Student: The target is a HEPN domain-containing protein: MRIDPSSEVNYRMKLCLKYLERAERFFLTKDYKECVEASQLAAENAAKAVIALRMLPSWSHDPSEELLKVAEELEGEKKEIAKKLARIAHELAPEHGIATYGKPEEGLTPWDIYDNESAYEALGKARKAVELAKRILEGEF

The starting nanobody is: QVQLVESGGGLVQAGGSLRLSCAASGFTISDALNAWYRQAPGKEREWVAAIGGLTGSLKYADSVKGRFTISRDNAKNTVYLQMNSLKPEDTAVYYCYVFRDEPYWGQGTQVTVSA

In silico complex, binder last:
């Protein structure tokens, strides 16, 4: 018997959309490290919204392994879409630490590391992650 | 082939209004981040307004809030900027900007607001 996951799913989607909104604003204002930071959190929470269909997401900033487990329980196109979302979340996960702490052993703050190109690449991945999560969640409630 | 075509610029007296249009072809804008930027002579290009396709959020720079309205007509694949209560400091070339996977810019349309 399935416990109703809808409150956790809805919370994670609300959270991911708020982070995407922030990433978009930061990009528009040329705040590039903040754009990357928010982009990573958007993708992380998009993945966690899908994980929440089957289990409570952990606190990890890389949800990809948990999402791959959930993907095996999905059918048809949703399985492949979830695998793609997991890949995106995994690709962005290292940015969480870098966007927060920089590379201190190299003397680089986050603002030394990110630029327009890296920001729009992260934003593009975050936008794709949110799109994929919406497609997986369609019809699940 | 992606194309963005701006229109609606021109000369207007202070206090007047203009409506800019940006018609997109080669892709669908409904899910895209759609924005307007402007560049006054001797200044850096600055963001003015945006609509997030996935988020649905409307965003405005403080200098235009309450006077400008961004909107989108998905059936016409077109983004609009309604500019009311125009001031001489709004004089600039206005650029359409669309981002889905990568950024696209229009050629720009001149808006001139006379005192």
């Amino acid at each position: 018997m399935r416990i109703d996951p809808s409150s956790e799913v809805n919370y994670r989607m609300k959270l991911c959309l708020k982070y995407l909104e922030r990433a978009e604003r930061f990009f528009l204002t040329k705040d590039y490290k903040e754009c990357v930071e928010a982009s990573q959190l958007a993708a992380e929470n998009a993945a966690k919204a899908v994980i929440a269909l089957r289990m409570l997401p952990s606190w990890s900033h890389d949800p990809s392994e948990e999402l791959l487990k959930v993907a095996e329980e999905l059918e048809g196109e949703k399985k492949e879409i979830a695998k793609k979302l997991a890949r995106i979340a995994h690709e962005l996960a290292p940015e969480h630490g870098i966007a927060t702490y920089g590379k201190p052993e190299e003397g680089l703050t986050p603002w030394d590391i990110y630029d327009n190109e890296s920001a729009y690449e992260a934003l593009g991945k975050a936008r794709k992650a949110v799109e994929l999560a919406k497609r997986i969640l369609e019809g699940e409630f | 082939q992606v194309q963005l075509v701006e229109s609606g610029g021109g000369l207007v007296q202070a206090g007047g209004s203009l409506r800019l249009s940006c018609a997109a072809s080669g892709f669908t804008i409904s899910d895209a981040l759609n924005a307007w930027y402007r560049q006054a002579p001797g200044k850096e290009r600055e963001w003015v307004a945006a609509i997030g396709g996935l988020t649905g959020s409307l965003k405005y720079a403080d200098s235009v809030k309450g006077r400008f309205t961004i909107s989108r007509d998905n059936a016409k694949n077109t983004v609009y900027l309604q500019m009311n209560s125009l001031k001489p400091e709004d004089t600039a070339v206005y650029y359409c900007y669309v981002f889905r996977d990568e950024p696209y810019w229009g050629q720009g349309t001149q808006v001139t607001v006379s005192a």

All structures here are computed, so every effect on binding is a prediction rather than a measurement.

In the binder's CDR2, L54 touches target L20 and R127 and makes a backbone hydrogen bond to K134. Binder K59 touches target E21 and R25 and salt-bridges E24. How would L54→E with K59→R change the interaction?

Tutor: It would weaken it greatly in the model, leaving no reliable pose. Arginine keeps the charge, so I suspect the glutamate beside the target's nonpolar L20, but neither mutation is isolated.

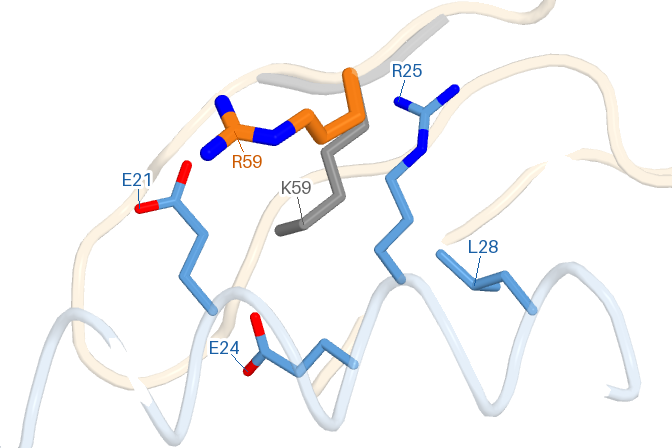
K59→R overlaid on the earlier pose near target E21, E24 and R25, with the old side chain gray, the new orange and target residues blue. These views use one predicted model apiece and draw its polar contacts as dashes; the discussion ignores those that don't recur across predictions.

Student: Binder G52 grazes target E24, and Y97 in CDR3 rests on target F27. After G52→E and Y97→S, how well does it bind?

Tutor: Far less well, by prediction, with no convincing placement. Glutamate may repel target E24, while serine gives up an aromatic contact.

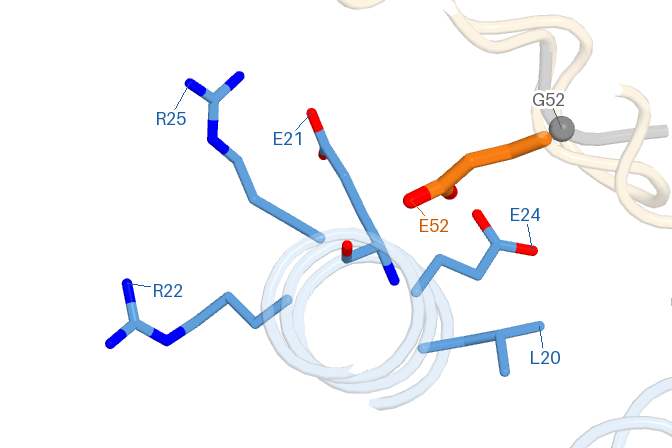
G52→E overlaid on the earlier pose near target E21 and E24.

Student: A35 in CDR1 brushes target L28, while F99 in CDR3 lies against target Y120, L123, G124 and R127. Is binding diminished in the A35→G, F99→W variant?

Tutor: Yes, predicted binding falls sharply, and no clear pose emerges. Tryptophan may crowd that target helix, and glycine may loosen the nanobody.

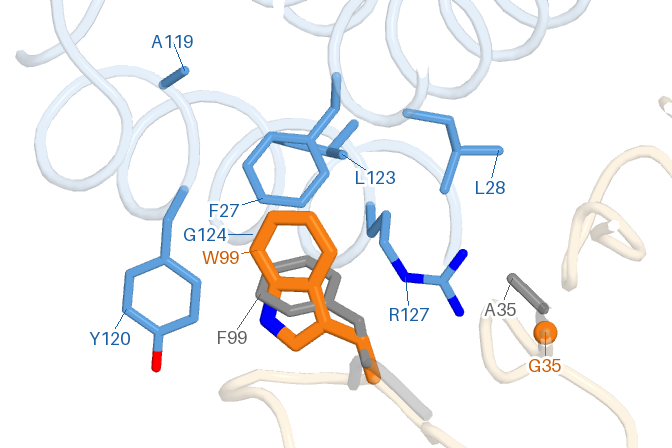
F99→W and A35→G near target L28, Y120 and L123.

Student: A32 in CDR1 just reaches target R127. Up, down or flat: what does A32→G do with F99→D, which replaces that same ring?

Tutor: Far down, computationally, without a dependable pose. Aspartate probably cannot replace phenylalanine's nonpolar packing, though the glycine may contribute.

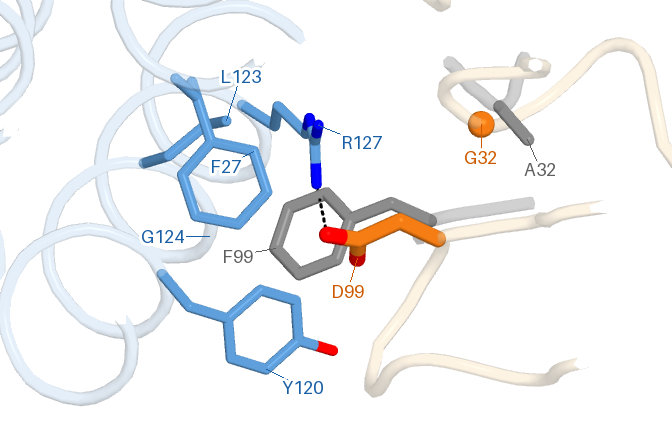
F99→D and A32→G near target Y120, L123 and R127.

Student: L33 in CDR1 contacts target E24 and L28. How would L33→W, with L54→Y beside target L20, change the interaction?

Tutor: It is predicted to weaken it severely. No pose is trustworthy, so crowding by the larger rings is only a guess.

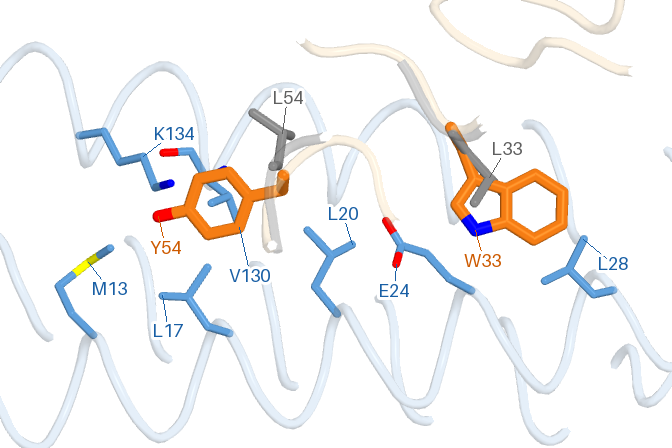
L33→W and L54→Y overlaid on the earlier pose near target L20, E24 and L28.

Student: After G52→S beside target E24, and L54→F beside target L20 and R127, how well does it bind?

Tutor: Better than before, by prediction, and this becomes the working design. Binder S52 and the G53 backbone hydrogen-bond to target E24, which loses its bond to binder T55. F54 spreads across target L20, R127, V130, E131 and K134. Both the small donor and the broader ring plausibly help.

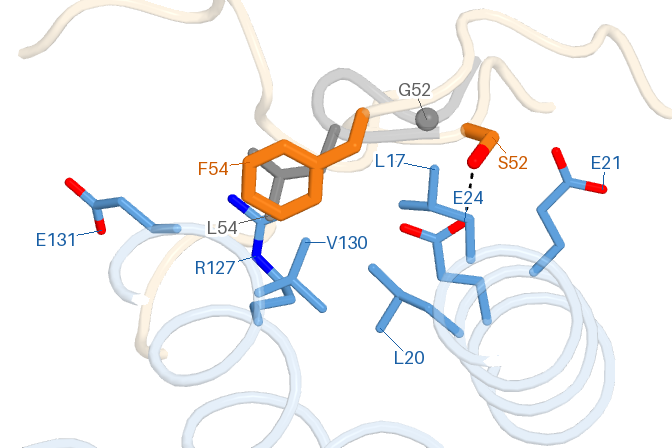
L54→F and G52→S near target L20, E24, R127 and V130.

Student: Binder G53 now bonds to target E24, and R100 in CDR3 makes a backbone hydrogen bond to target R127 despite their like charges. Is binding diminished with G53→S and R100→G?

Tutor: Yes, greatly in the model, with no settled pose. Glycine might make CDR3 too flexible, outweighing any relief from repulsion.

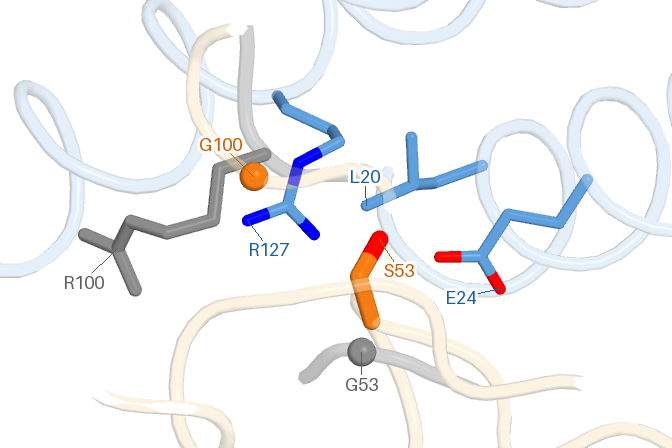
G53→S and R100→G overlaid on the earlier pose near target E24 and R127.

Student: Binder A35 skims target L28, and binder T55 touches and hydrogen-bonds to target E21. Up, down or flat for A35→L with T55→L?

Tutor: Steeply down, by prediction, and the placement is uncertain. Leucine lacks threonine's hydroxyl and may be too bulky at 35.

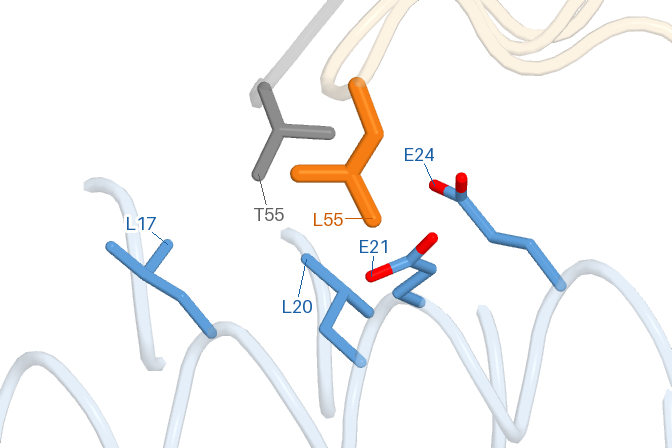
T55→L near target L17, L20 and E21.

Student: S57 in CDR2 hydrogen-bonds to target E21. How would S57→A, with F99→W against the target's Y120 helix, change the interaction?

Tutor: It would be expected to weaken it. W99 keeps the same partners, but A57 loses the hydrogen bond, and binder A50 and Y97 lose contact with target L28 and F27, respectively. The missing hydroxyl or a shift caused by the larger ring could be responsible.

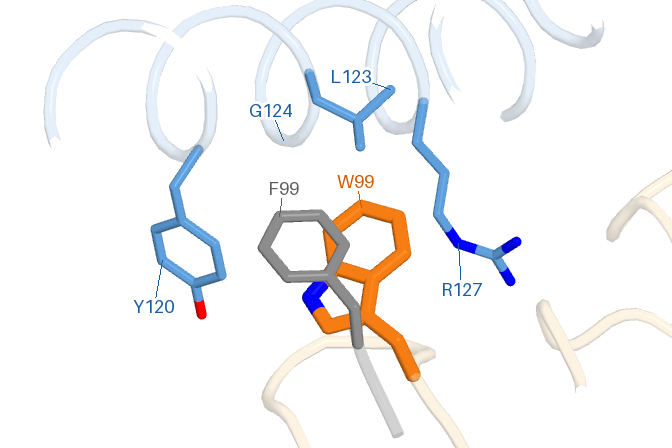
F99→W against target Y120, L123, G124 and R127.

Student: D31 in CDR1 makes a backbone hydrogen bond to target R127. After D31→E, plus L33→K beside target E24 and L28, how well does it bind?

Tutor: Much less well, the model suggests, with no credible pose. Lysine might pair with target E24, but probably suits the nonpolar L28 poorly.

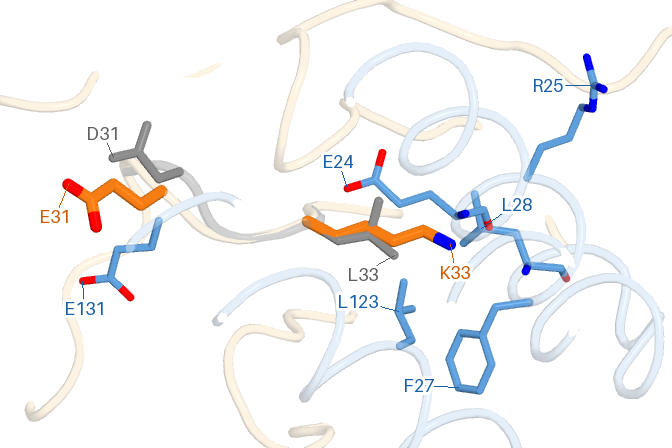
L33→K and D31→E overlaid on the earlier pose near target E24, L28 and E131.

Student: Is binding diminished when D31→E instead accompanies S52→A, at the serine bonded to target E24?

Tutor: Yes, computed binding drops heavily, and the pose is unresolved. Alanine cannot make that side-chain bond, although D31→E could be hurting both variants.

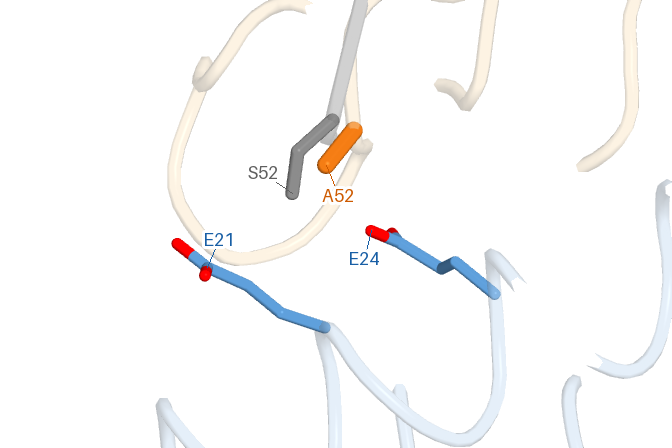
S52→A overlaid on the earlier pose near target E21 and E24.

Student: P103 in CDR3 leans on target Y120. Up, down or flat for P103→L with G53→M, next to target E24?

Tutor: Far down in the prediction, with no reliable docking. Methionine may not fit there, or losing proline may reshape CDR3.

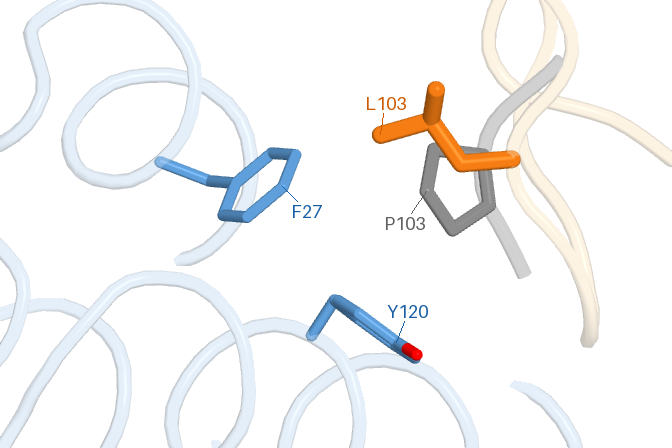
P103→L overlaid on the earlier pose near target F27 and Y120.

Student: How would P103→L change the interaction alongside F54→Y, at the ring covering target L20 and V130?

Tutor: The pair would greatly weaken modelled binding, leaving no clear pose. Burying a hydroxyl may be costly, consistent with the earlier Y54 variant, but L103 is equally suspect.

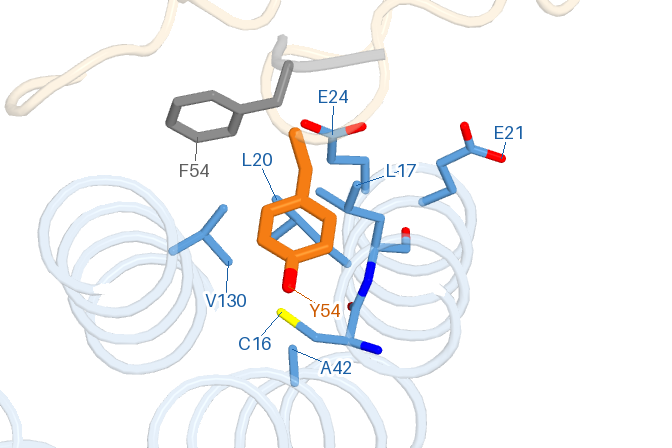
F54→Y overlaid on the earlier pose near target L17, L20 and V130.

Student: D101 in CDR3 has no steady contact, while P103 touches target Y120. After D101→E and P103→Q, how well does it bind?

Tutor: Far better, by prediction, and both mutations join the working design. Q103 still touches target Y120 and adds a backbone hydrogen bond, perhaps because replacing proline frees the backbone. Leucine would too, so the side chain or the partner mutation probably matters. E101 sits near the target's like-charged E131, and binder A50 and Y97 lose their packing, none of which explains a gain.

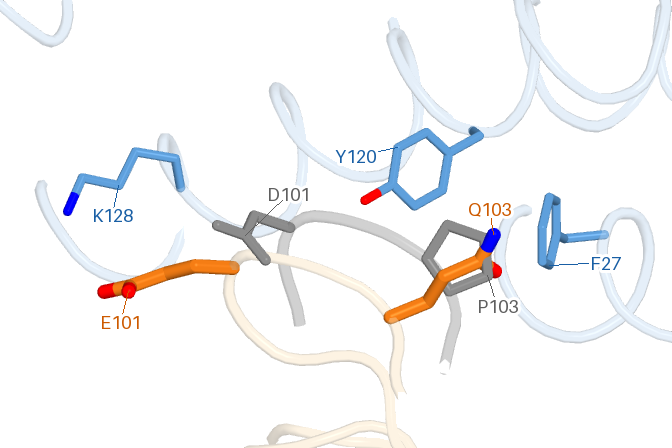
P103→Q and D101→E near target F27, Y120 and K128.

Student: Binder K59 now rests on target R25, and binder F99 on target Y120, L123 and G124. Is binding diminished with K59→L and F99→M?

Tutor: No, it is predicted to be about the same, and the working design stays. L59 keeps the contact with target R25. M99 reaches target F27, Y120, L123 and R127, while binder R100 loses its backbone bond. Flexible, nonpolar methionine seems a fair substitute for the ring.

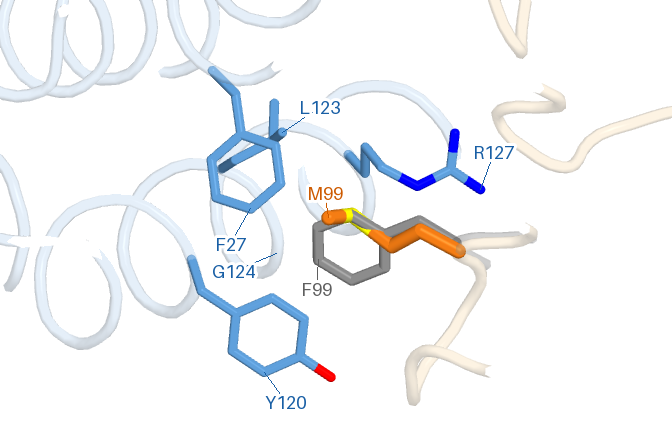
F99→M among target F27, Y120, L123 and R127.

Student: Binder G53 bonds to target E24 through its backbone, and E102 in CDR3 grazes target Y120. Up, down or flat for G53→S with E102→V?

Tutor: Up, by prediction, and both are kept. S53 retains the backbone bond and adds hydrogen bonds to target E24 and R127, while binder S52 loses its own. V102 still makes little contact, and framework R45 gains a backbone bond to target K30. Serine's bridging may explain the gain, which would point to R100→G in the earlier pairing, though the backgrounds differ.

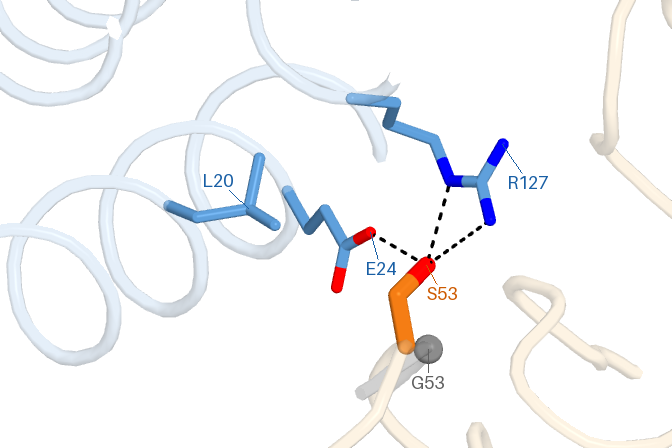
G53→S near target L20, E24 and R127.

Student: Which design is best overall?

Tutor: The one carrying G52→S, G53→S, L54→F, D101→E, E102→V and P103→Q. It has a confidently modelled interface and is predicted to bind far better than the start: QVQLVESGGGLVQAGGSLRLSCAASGFTISDALNAWYRQAPGKEREWVAAISSFTGSLKYADSVKGRFTISRDNAKNTVYLQMNSLKPEDTAVYYCYVFREVQYWGQGTQVTVSA

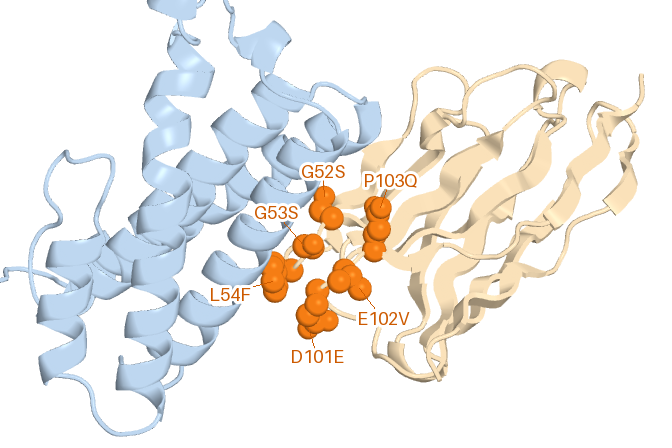
The final complex, target pale blue and binder pale orange, with side chains that differ from the start as orange spheres.

Student: What does this target want from a binder?

Tutor: The predictions favor small hydroxyl side chains in CDR2, with S53 bridging target E24 and R127, and S57 meeting target E21. Around these, they favor nonpolar packing: F54 over target L20 and V130, L33 and framework Y37 and W47 around target L28, and phenylalanine or perhaps methionine at 99 against target Y120 and L123. At the edges, binder Q103 bonds through its backbone to target Y120, and framework E44 salt-bridges target K30.

They disfavor charges at binder 33, 54 and 99, tyrosine at 54, tryptophan at 33 or 99, long side chains at 52 or 53, glycine at 100 and leucine at 103. Because the mutations all come in pairs, each single-position preference remains an inference.